Biochemist: The target is a phage gp6-like head-tail connector protein: MITLTDIKQHLRLDLNPDSETDPELQRMLDAAMDHVSQYLNRPVPWTDESSSEDVFPASVQAAVLLIVGDLYENREGATNGSVITANPTVERLLHMYRVGLGV

The starting binder is an antibody Fv: VH: QVQLQQSGAELVKPGASVKISCKASGVTSDRYFINWVKQRPGKGLEWIGQIYVPSGTTNYNGKFKGKATLTADKSSSTAYMQLSSLSSEDSAVYFCARKVFLEDFPYKVYWGQGTSVTVSS VL: DIQMTQTTSSLSASLGDRVTISCRASQDVGNYLNWYQQKPDGTVKLLIYYADKLESGVPSRFSGSGSGTDYSLTISNLEQEDIATYFCQQNDELPPTFGGGTKLEIK

Predicted starting complex, target first:
């Protein structure tokens, strides 16, 4: 699972708790996770039901962090998501885990 | 054993509403999509929409916007579909379906047993 | 919406036969193409996903092929349990759409 510490390391921010920014970073993480889950048409992370363990591949984690980085960089006037959806690096990281839309 | 158990058959009058349930058992994850599919005799299968249970985010087939409303109760592992303003075109069998992910294969798809809705005047 | 066409609505074959069911999409679906089996009792089961990948627990006598707009399901060595209706489905774009189905009967 990606933590606020992971996000702060990725963004090169102070690792100490910050009651002013931590809620905003959490909302960005939640949005990124939801976006990736919708794109892949699977939960992120997903549970391997044969082992009951969560699966969160490194490439998917990297894609989430890239999306958080974009949201953070554009937090005060960002156009919604369009740069991320057109980003070929994010798409390459996610493609191999994409299942077909719906059922 | 993974099972999706749907609520029983409904006989309803035109203009009424109906709410169909789909309860999952035999799975460990509380993060999942539930899909809904309509089957009229001789008309094949139509995807109605899906709901992502953790967030409640829905995606609808445009044909069913305003007709179907998808909801879920996280605590009971139950998804619901409400059909409103029923007409004879809504008489069908309705299925719920879910992906379940496995290490050796990307996923399996499980279907509920179907719920028959009959709209009669 | 992407239209999925199965031109054969029913077919009849003998036990042990090899049959092929065709499916055409109105546009390239990038191998996001599934095959579903619906038994006479109404139960639905995924057989093939991503055009040619066998779902867990499906007998190897089922196979899928194709690309672009043209896809096929092949059933080798037909068995009595293969009596069903077979649907293709694209899941490349919302809404996912299904073919009209091909009913298989065995003599």
């Amino acid at each position: 699972m990606i933590t606020l510490t992971d996000i702060k390391q990725h963004l090169r921010l102070d690792l100490n708790p910050d009651s002013e920014t931590d809620p905003e970073l959490q909302r960005m993480l939640d949005a990124a996770m939801d976006h990736v889950s919708q794109y892949l048409n699977r939960p992120v992370p997903w549970t391997d039901e044969s082992s009951s363990e969560d699966v969160f591949p490194a490439s998917v984690q990297a894609a989430v962090l890239l999306i958080v980085g974009d949201l953070y960089e554009n937090r005060e006037g960002a156009t919604n998501g369009s740069v991320i959806t057109a980003n070929p690096t994010v798409e390459r990281l996610l493609h191999m885990y994409r299942v077909g839309l719906g059922v | 054993q993974v099972q999706l158990q749907q609520s029983g058959a409904e006989l309803v009058k035109p203009g009424a509403s109906v709410k169909i349930s789909c309860k999952a058992s035999g799975v460990t994850s509380d993060r999942y999509f539930i899909n809904w599919v309509k089957q009229r005799p001789g008309k094949g299968l139509e995807w109605i929409g899906q709901i992502y249970v953790p967030s409640g985010t829905t995606n609808y087939n445009g044909k069913f916007k305003g007709k179907a409303t998808l909801t879920a109760d996280k605590s009971s592992s139950t998804a619901y579909m409400q059909l409103s303003s029923l007409s004879s075109e809504d008489s069908a069998v309705y299925f719920c379906a879910r992906k379940v992910f496995l290490e050796d294969f990307p996923y399996k798809v499980y279907w509920g047993q179907g719920t028959s809705v009959t709209v009669s005047s | 919406d992407i239209q999925m066409t199965q031109t054969t609505s029913s077919l009849s074959a003998s036990l042990g036969d090899r049959v092929t069911i065709s499916c055409r999409a109105s546009q390239d679906v990038g191998n996001y193409l599934n095959w579903y089996q619906q038994k006479p009792d109404g139960t639905v089961k995924l057989l093939i996903y991503y055009a040619d990948k066998l779902e867990s627990g499906v007998p190897s006598r089922f196979s899928g092929s194709g690309s672009g707009t043209d896809y096929s399901l092949t059933i080798s060595n037909l068995e009595q349990e293969d009596i069903a209706t077979y649907f293709c489905q694209q899941n490349d774009e919302l809404p996912p759409t299904f073919g009209g189905g091909t009913k298989l009967e065995i003599k």

How does it sit?

Structural biologist: All structures and binding effects here are computed, not measured. Numbering runs sequentially along each chain; H: and L: mark the binder's heavy and light chains, and unprefixed residues are the target's. The heavy-chain loops cover Ser37 to Glu49, with H:Arg31 forming a salt bridge to Asp54. The target's C-terminal tail, Val99 to Val103, lies between the two chains.

Biochemist: In CDR-H2, H:Tyr52 packs against Ser37 and Pro43. Does H:Y52F make the binder stickier?

Structural biologist: Yes, stickier by prediction, so it becomes the running best. H:Phe52 keeps only Pro43. A plain ring may suit that nonpolar neighbour, with no hydroxyl to satisfy.

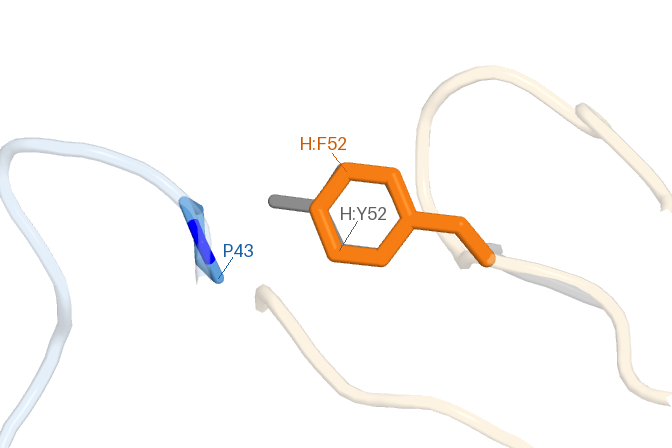
H:Y52F beside Pro43, with the old side chain gray, the new orange and the target blue. In every panel, a dashed line is a polar contact in that particular model; the text follows the consensus of the predictions, so the two can differ.

Biochemist: H:Gln50 grazes Gly102 and L:Asp92 grazes Leu101, while L:Asn91 packs against Gly100 and Leu101 and hydrogen-bonds to the tail's backbone. After H:Q50T, L:N91K and L:D92F, is binding more or less avid?

Structural biologist: Far less avid, the prediction says. No reliable pose emerges, and the three effects can't be separated.

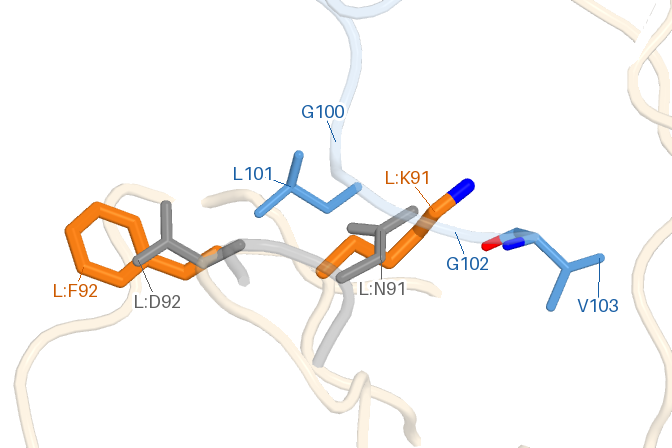
L:N91K and L:D92F with Gly100 to Val103.

Biochemist: At that same tail-binding asparagine in CDR-L3, is L:N91R alone neutral?

Structural biologist: No, it's predicted to be detrimental. Arginine hydrogen-bonds to the backbone of Val99, Gly100, Gly102 and Val103, but L:Tyr32 loses Val99 and H:Thr28 loses a bond to Glu49. Fitting the longer side chain may cost contacts elsewhere.

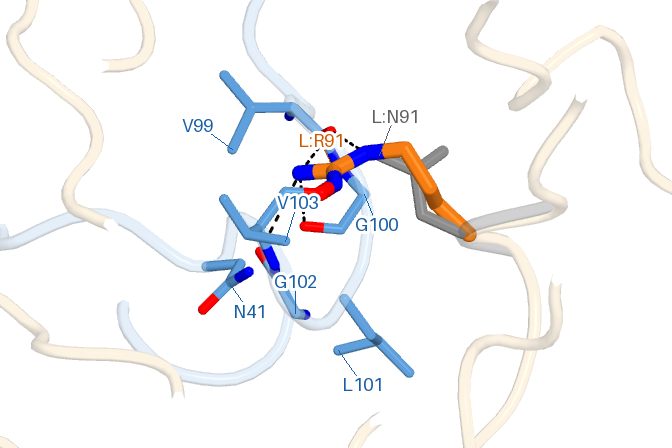
L:N91R with Asn41 and Val99 to Val103.

Biochemist: In CDR-L1, L:Tyr32 rests against Val99 and Gly100. Does the L:Y32E candidate bind less well than the running best?

Structural biologist: Yes, less well as modelled. Glutamate only brushes Gly100, probably lacking the broad face that covers this nonpolar stretch.

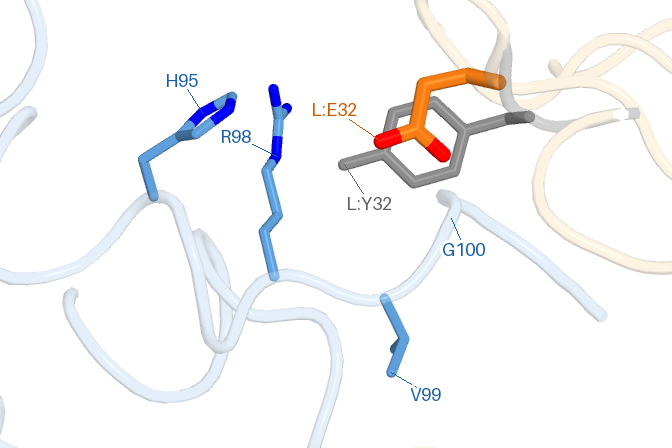
L:Y32E with His95 and Arg98 to Gly100.

Biochemist: L:Pro96 lightly touches Leu101, Gly102 and Val103. Does L:P96A make the association less stable?

Structural biologist: Yes, it's computed to be less stable. Alanine loses the touch on Val103, and distant hydrogen bonds to Thr47 and Glu49 disappear. Proline's rigidity may help shape CDR-L3.

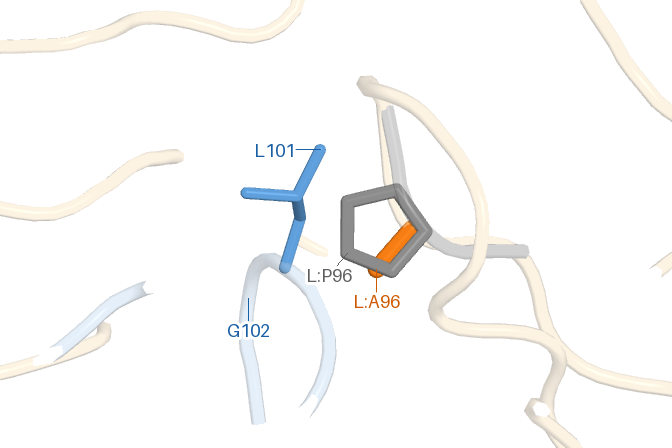
L:P96A with Leu101 and Gly102.

Biochemist: H:Phe33 now just grazes Pro43, H:Val100 packs against Glu49, and L:Asn91 holds the tail. Do H:F33D, H:V100P and L:N91M make it stickier?

Structural biologist: No, much less sticky in the prediction, with no dependable pose. Losing a ring, constraining CDR-H3 or removing a polar amide could each contribute.

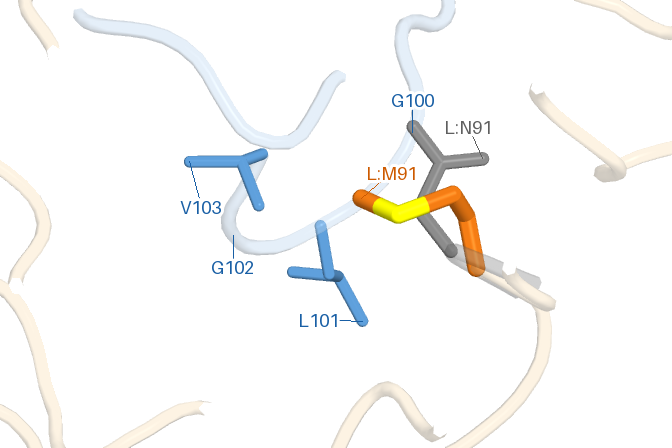
L:N91M with Gly100 to Val103.

Biochemist: L:Asp92 hardly reaches Leu101. After L:D92P, is binding more or less avid?

Structural biologist: Apparently neither; predicted binding looks unchanged, and the running best stays. Proline is equally peripheral, so this side chain probably contributes little here.

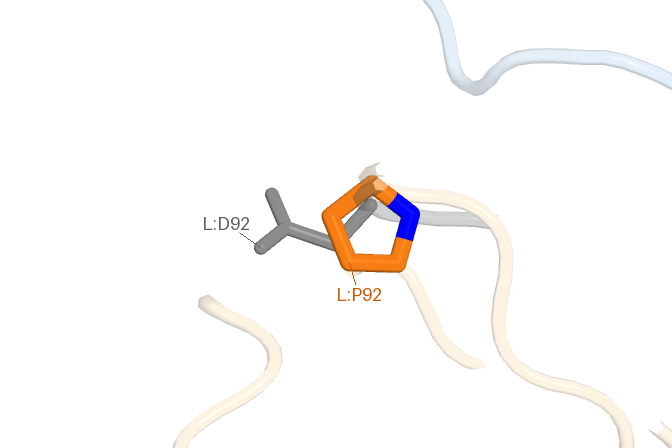
L:D92P, with no target residue near enough to draw.

Biochemist: H:Asn35 packs against Gly102 and Val103, H:Phe52 against Pro43, and H:Phe105 against Arg98. Are H:N35R, H:F52W and H:F105W together neutral?

Structural biologist: No, they're predicted to be severely detrimental, leaving no credible pose. All three add bulk, so crowding is plausible.

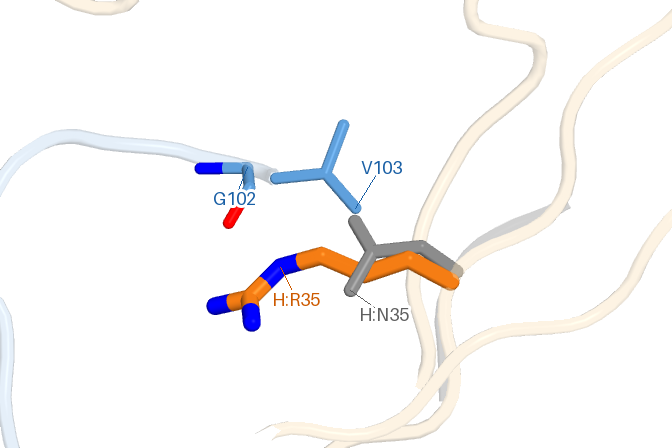
H:N35R with Gly102 and Val103.

Biochemist: Take just that CDR-H3 ring on Arg98. Does H:F105K bind less well than the running best?

Structural biologist: No, about as well by computation, and it isn't kept. Lysine makes no lasting target contact, suggesting the ring's packing is dispensable.

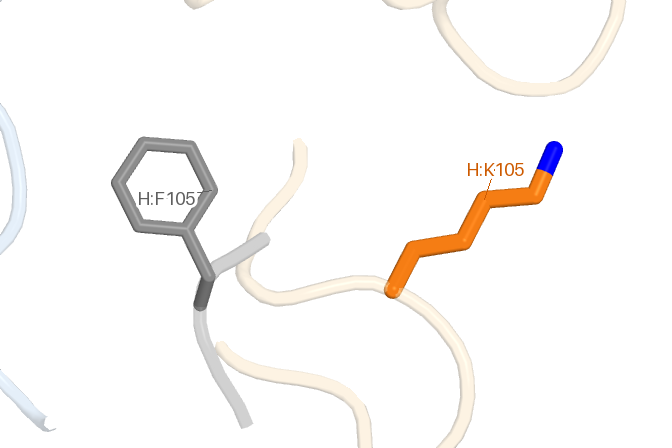
H:F105K, with no target residue close enough to show.

Biochemist: H:Arg31 bonds to Pro45's backbone, Thr47 and Asp54, and packs against Trp46. H:Phe33 skims Pro43, and H:Glu103 lies against Val55, near Asp48. Do H:R31W, H:F33V and H:E103N destabilize the association?

Structural biologist: Yes, greatly, according to the prediction, and the pose is uncertain. Tryptophan can't reproduce arginine's salt bridge, though the other mutations may matter too.

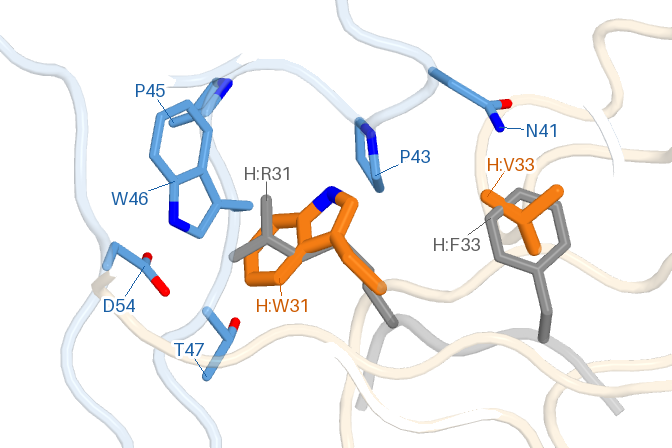
H:R31W and H:F33V with Pro43, Pro45, Trp46, Thr47 and Asp54.

Biochemist: H:Asp104 hydrogen-bonds through its backbone to Arg42, L:Asp92 brushes Leu101, and L:Leu94 packs against it. Do H:D104Y, L:D92P and L:L94F make it stickier?

Structural biologist: No, less sticky as modelled. Tyrosine meets Tyr97 but loses the Arg42 bond, while phenylalanine keeps Leu101. Since L:D92P alone looks neutral, suspicion falls on the two new rings.

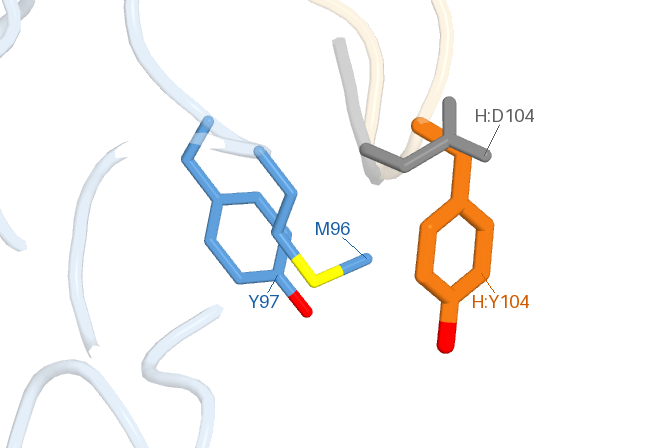
H:D104Y with Met96 and Tyr97.

Biochemist: H:Gln50 makes only glancing contact with Gly102. After H:Q50H, is binding more or less avid?

Structural biologist: Less avid, it seems from the model. Histidine skims Gln38 and Asn41 without hydrogen-bonding. Glutamine reaches Asn41 in some poses, so its flexible amide may fit better.

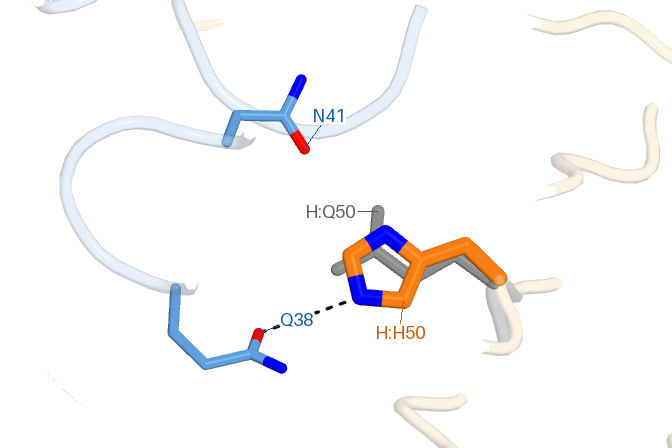
H:Q50H with Gln38 and Asn41.

Biochemist: H:Asp104 has its backbone bond to Arg42, H:Tyr110 grazes Glu49, and L:Tyr32 covers Val99 and Gly100. Are H:D104R, H:Y110S and L:Y32T neutral?

Structural biologist: No, the predicted harm is large, with no trustworthy pose. Losing L:Tyr32's ring may again hurt, but a charge reversal and another lost ring accompany it.

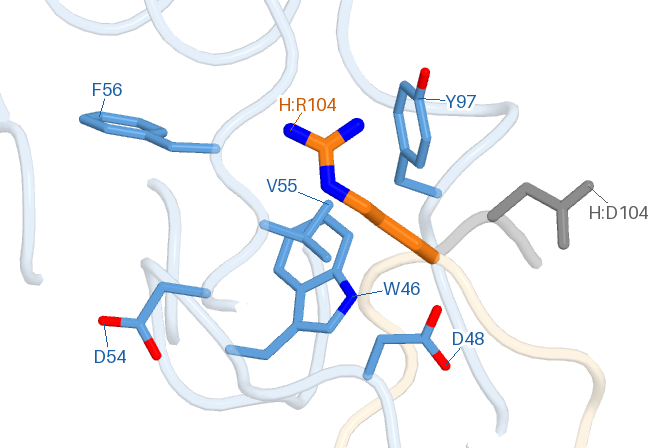
H:D104R with Trp46, Asp48, Asp54, Val55, Phe56 and Tyr97.

Biochemist: In CDR-H3, H:Phe101 packs against Arg42, Pro43 and Trp46 and pairs backbones with Glu49. Does H:F101Q bind less well than the running best?

Structural biologist: Yes, far less well in the prediction; this mutation alone leaves no convincing pose. The ring probably anchors the loop on a surface that polar glutamine covers poorly.

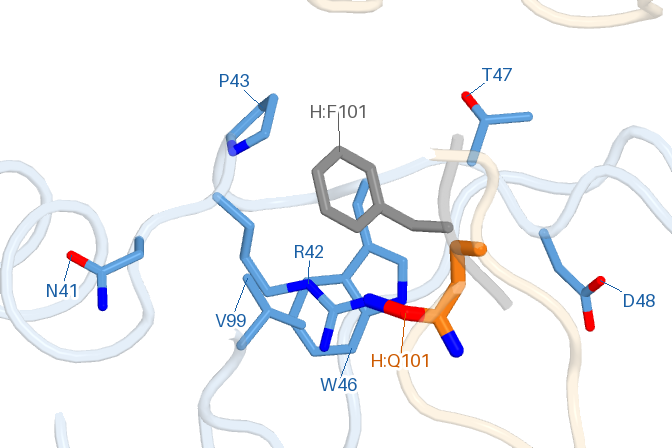
H:F101Q with Arg42, Pro43, Trp46 and Val99.

Biochemist: H:Glu103 packs against Val55 near the like-charged Asp48, L:Gly30 has no stable contact, and L:Asn91 holds the tail. Do H:E103G, L:G30D and L:N91R destabilize the association?

Structural biologist: No, it's predicted to become more stable, and all three enter the running best. H:Gly103's backbone bonds to Trp46 and Asp48, L:Asp30 brushes His95, and L:Arg91 bonds along the backbone from Val99 to Val103. Relieving charge repulsion may help, but no mutation can be credited individually. L:N91R alone fares worse, so its context appears to matter.

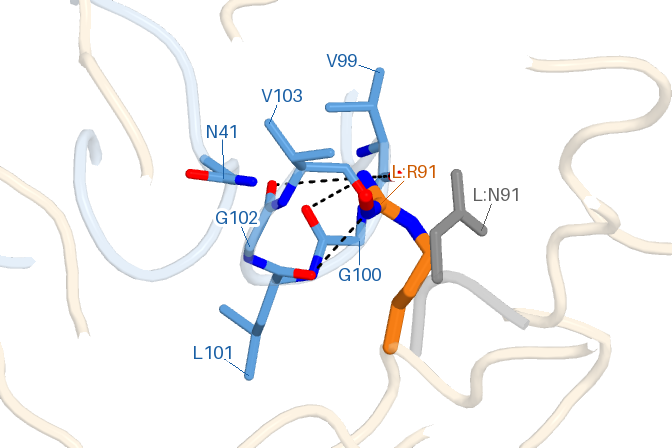
L:N91R with Asn41 and Val99 to Val103.

Biochemist: H:Thr28 hydrogen-bonds to Glu49, H:Gly103 to Trp46 and Asp48, and L:Asp30 brushes His95. Do H:T28N, H:G103N and L:D30S make it stickier?

Structural biologist: No, less sticky by prediction. H:Asn28 adds a bond to Ser52, but H:Asn103 loses Trp46, L:Ser30 loses His95, and H:Asp104 leaves Arg42 and Tyr97. Perhaps CDR-H3 sits better with glycine's flexibility.

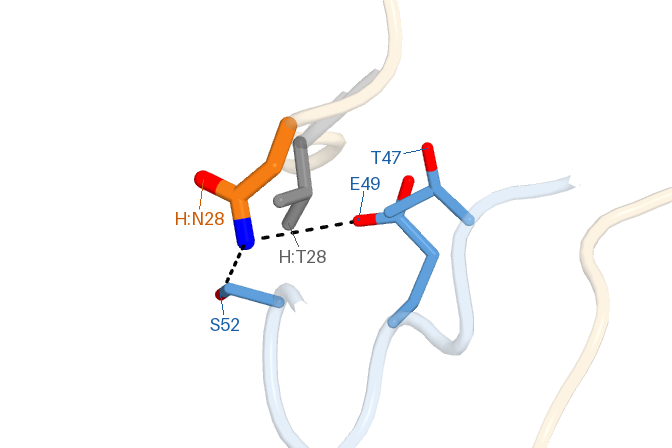
H:T28N with Thr47, Glu49 and Ser52.

Biochemist: H:Thr57 grazes Asp34 and Gln38, L:Tyr32 covers Arg98 to Gly100, and L:Leu94 packs against Leu101. After H:T57D, L:Y32M and L:L94A, is binding more or less avid?

Structural biologist: Much less avid, the model suggests. Aspartate makes no lasting contact, methionine misses Gly100, and alanine scarcely reaches Leu101. Thinner tail packing and repulsion from Asp34 are both possible causes.

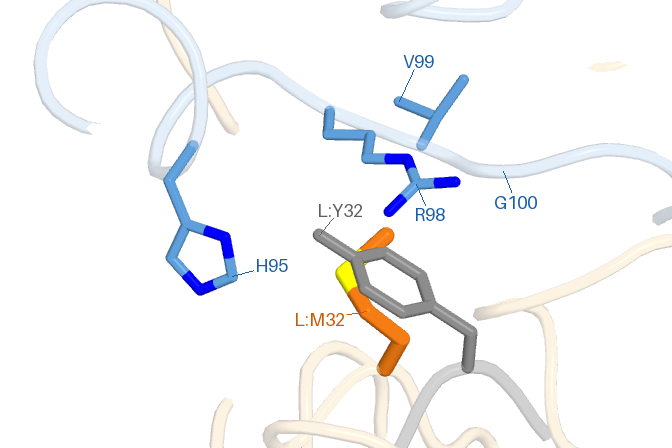
L:Y32M with His95 and Arg98 to Gly100.

Biochemist: At the base of CDR-H3, H:Val109 packs against Val103. Is H:V109I neutral?

Structural biologist: No, it's predicted to be beneficial, and it's kept. Isoleucine retains Val103, its extra carbon perhaps filling the pocket more snugly. Elsewhere, H:Phe52 gains Ser37 and H:Ser55 bonds to Asp34.

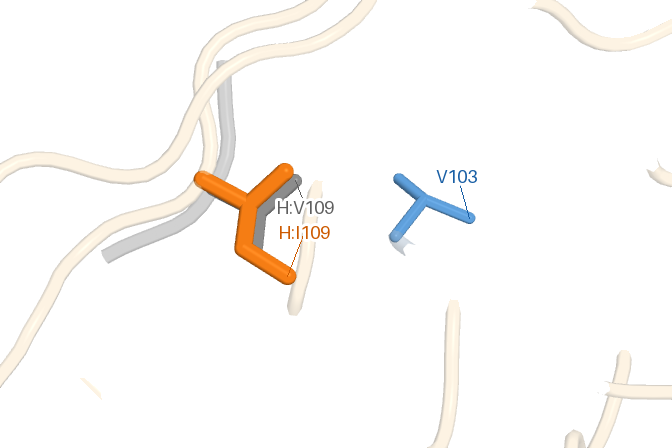
H:V109I with Val103.

Biochemist: Which design comes out best overall?

Structural biologist: That one, carrying H:Y52F, H:E103G, H:V109I, L:G30D and L:N91R. It's predicted to bind far better than the start, with moderate confidence in the interface: VH: QVQLQQSGAELVKPGASVKISCKASGVTSDRYFINWVKQRPGKGLEWIGQIFVPSGTTNYNGKFKGKATLTADKSSSTAYMQLSSLSSEDSAVYFCARKVFLGDFPYKIYWGQGTSVTVSS VL: DIQMTQTTSSLSASLGDRVTISCRASQDVDNYLNWYQQKPDGTVKLLIYYADKLESGVPSRFSGSGSGTDYSLTISNLEQEDIATYFCQQRDELPPTFGGGTKLEIK

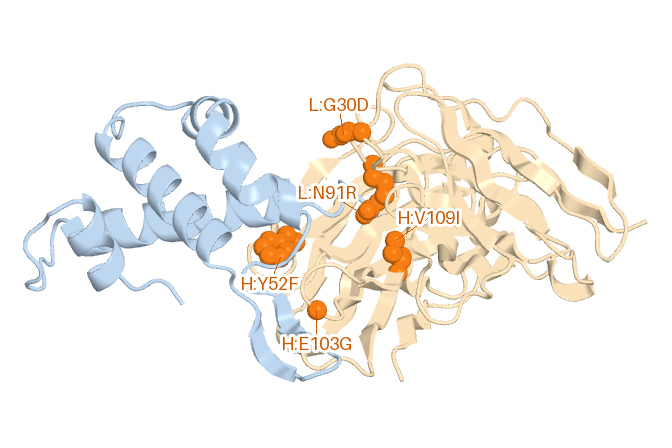
The final complex, with the target pale blue, the binder pale orange and side chains that differ from the start as orange spheres.

Biochemist: So what does this target want?

Structural biologist: The predictions favor aromatic cover in two places: H:Phe101 and H:Phe52 around Pro43, and L:Tyr32 over Arg98 to Gly100. The tail suits nonpolar packing, with H:Ile109 on Val103 and L:Leu94 on Leu101, and hydrogen-bond donors for its backbone. L:Arg91 supplies those, but is favored only alongside H:Gly103 and L:Asp30.

Along the acidic stretch, the best model keeps H:Arg31 against Asp54, H:Thr28 against Glu49 and uncharged glycine beside Asp48, though none is tested alone. H:Gln50 and L:Pro96 are worth keeping despite their modest contacts, whereas H:105 and L:92 each tolerate a substitution in an earlier design. The predictions argue against polar replacements for H:Phe101 or L:Tyr32, and against adding bulk at several contact positions at once.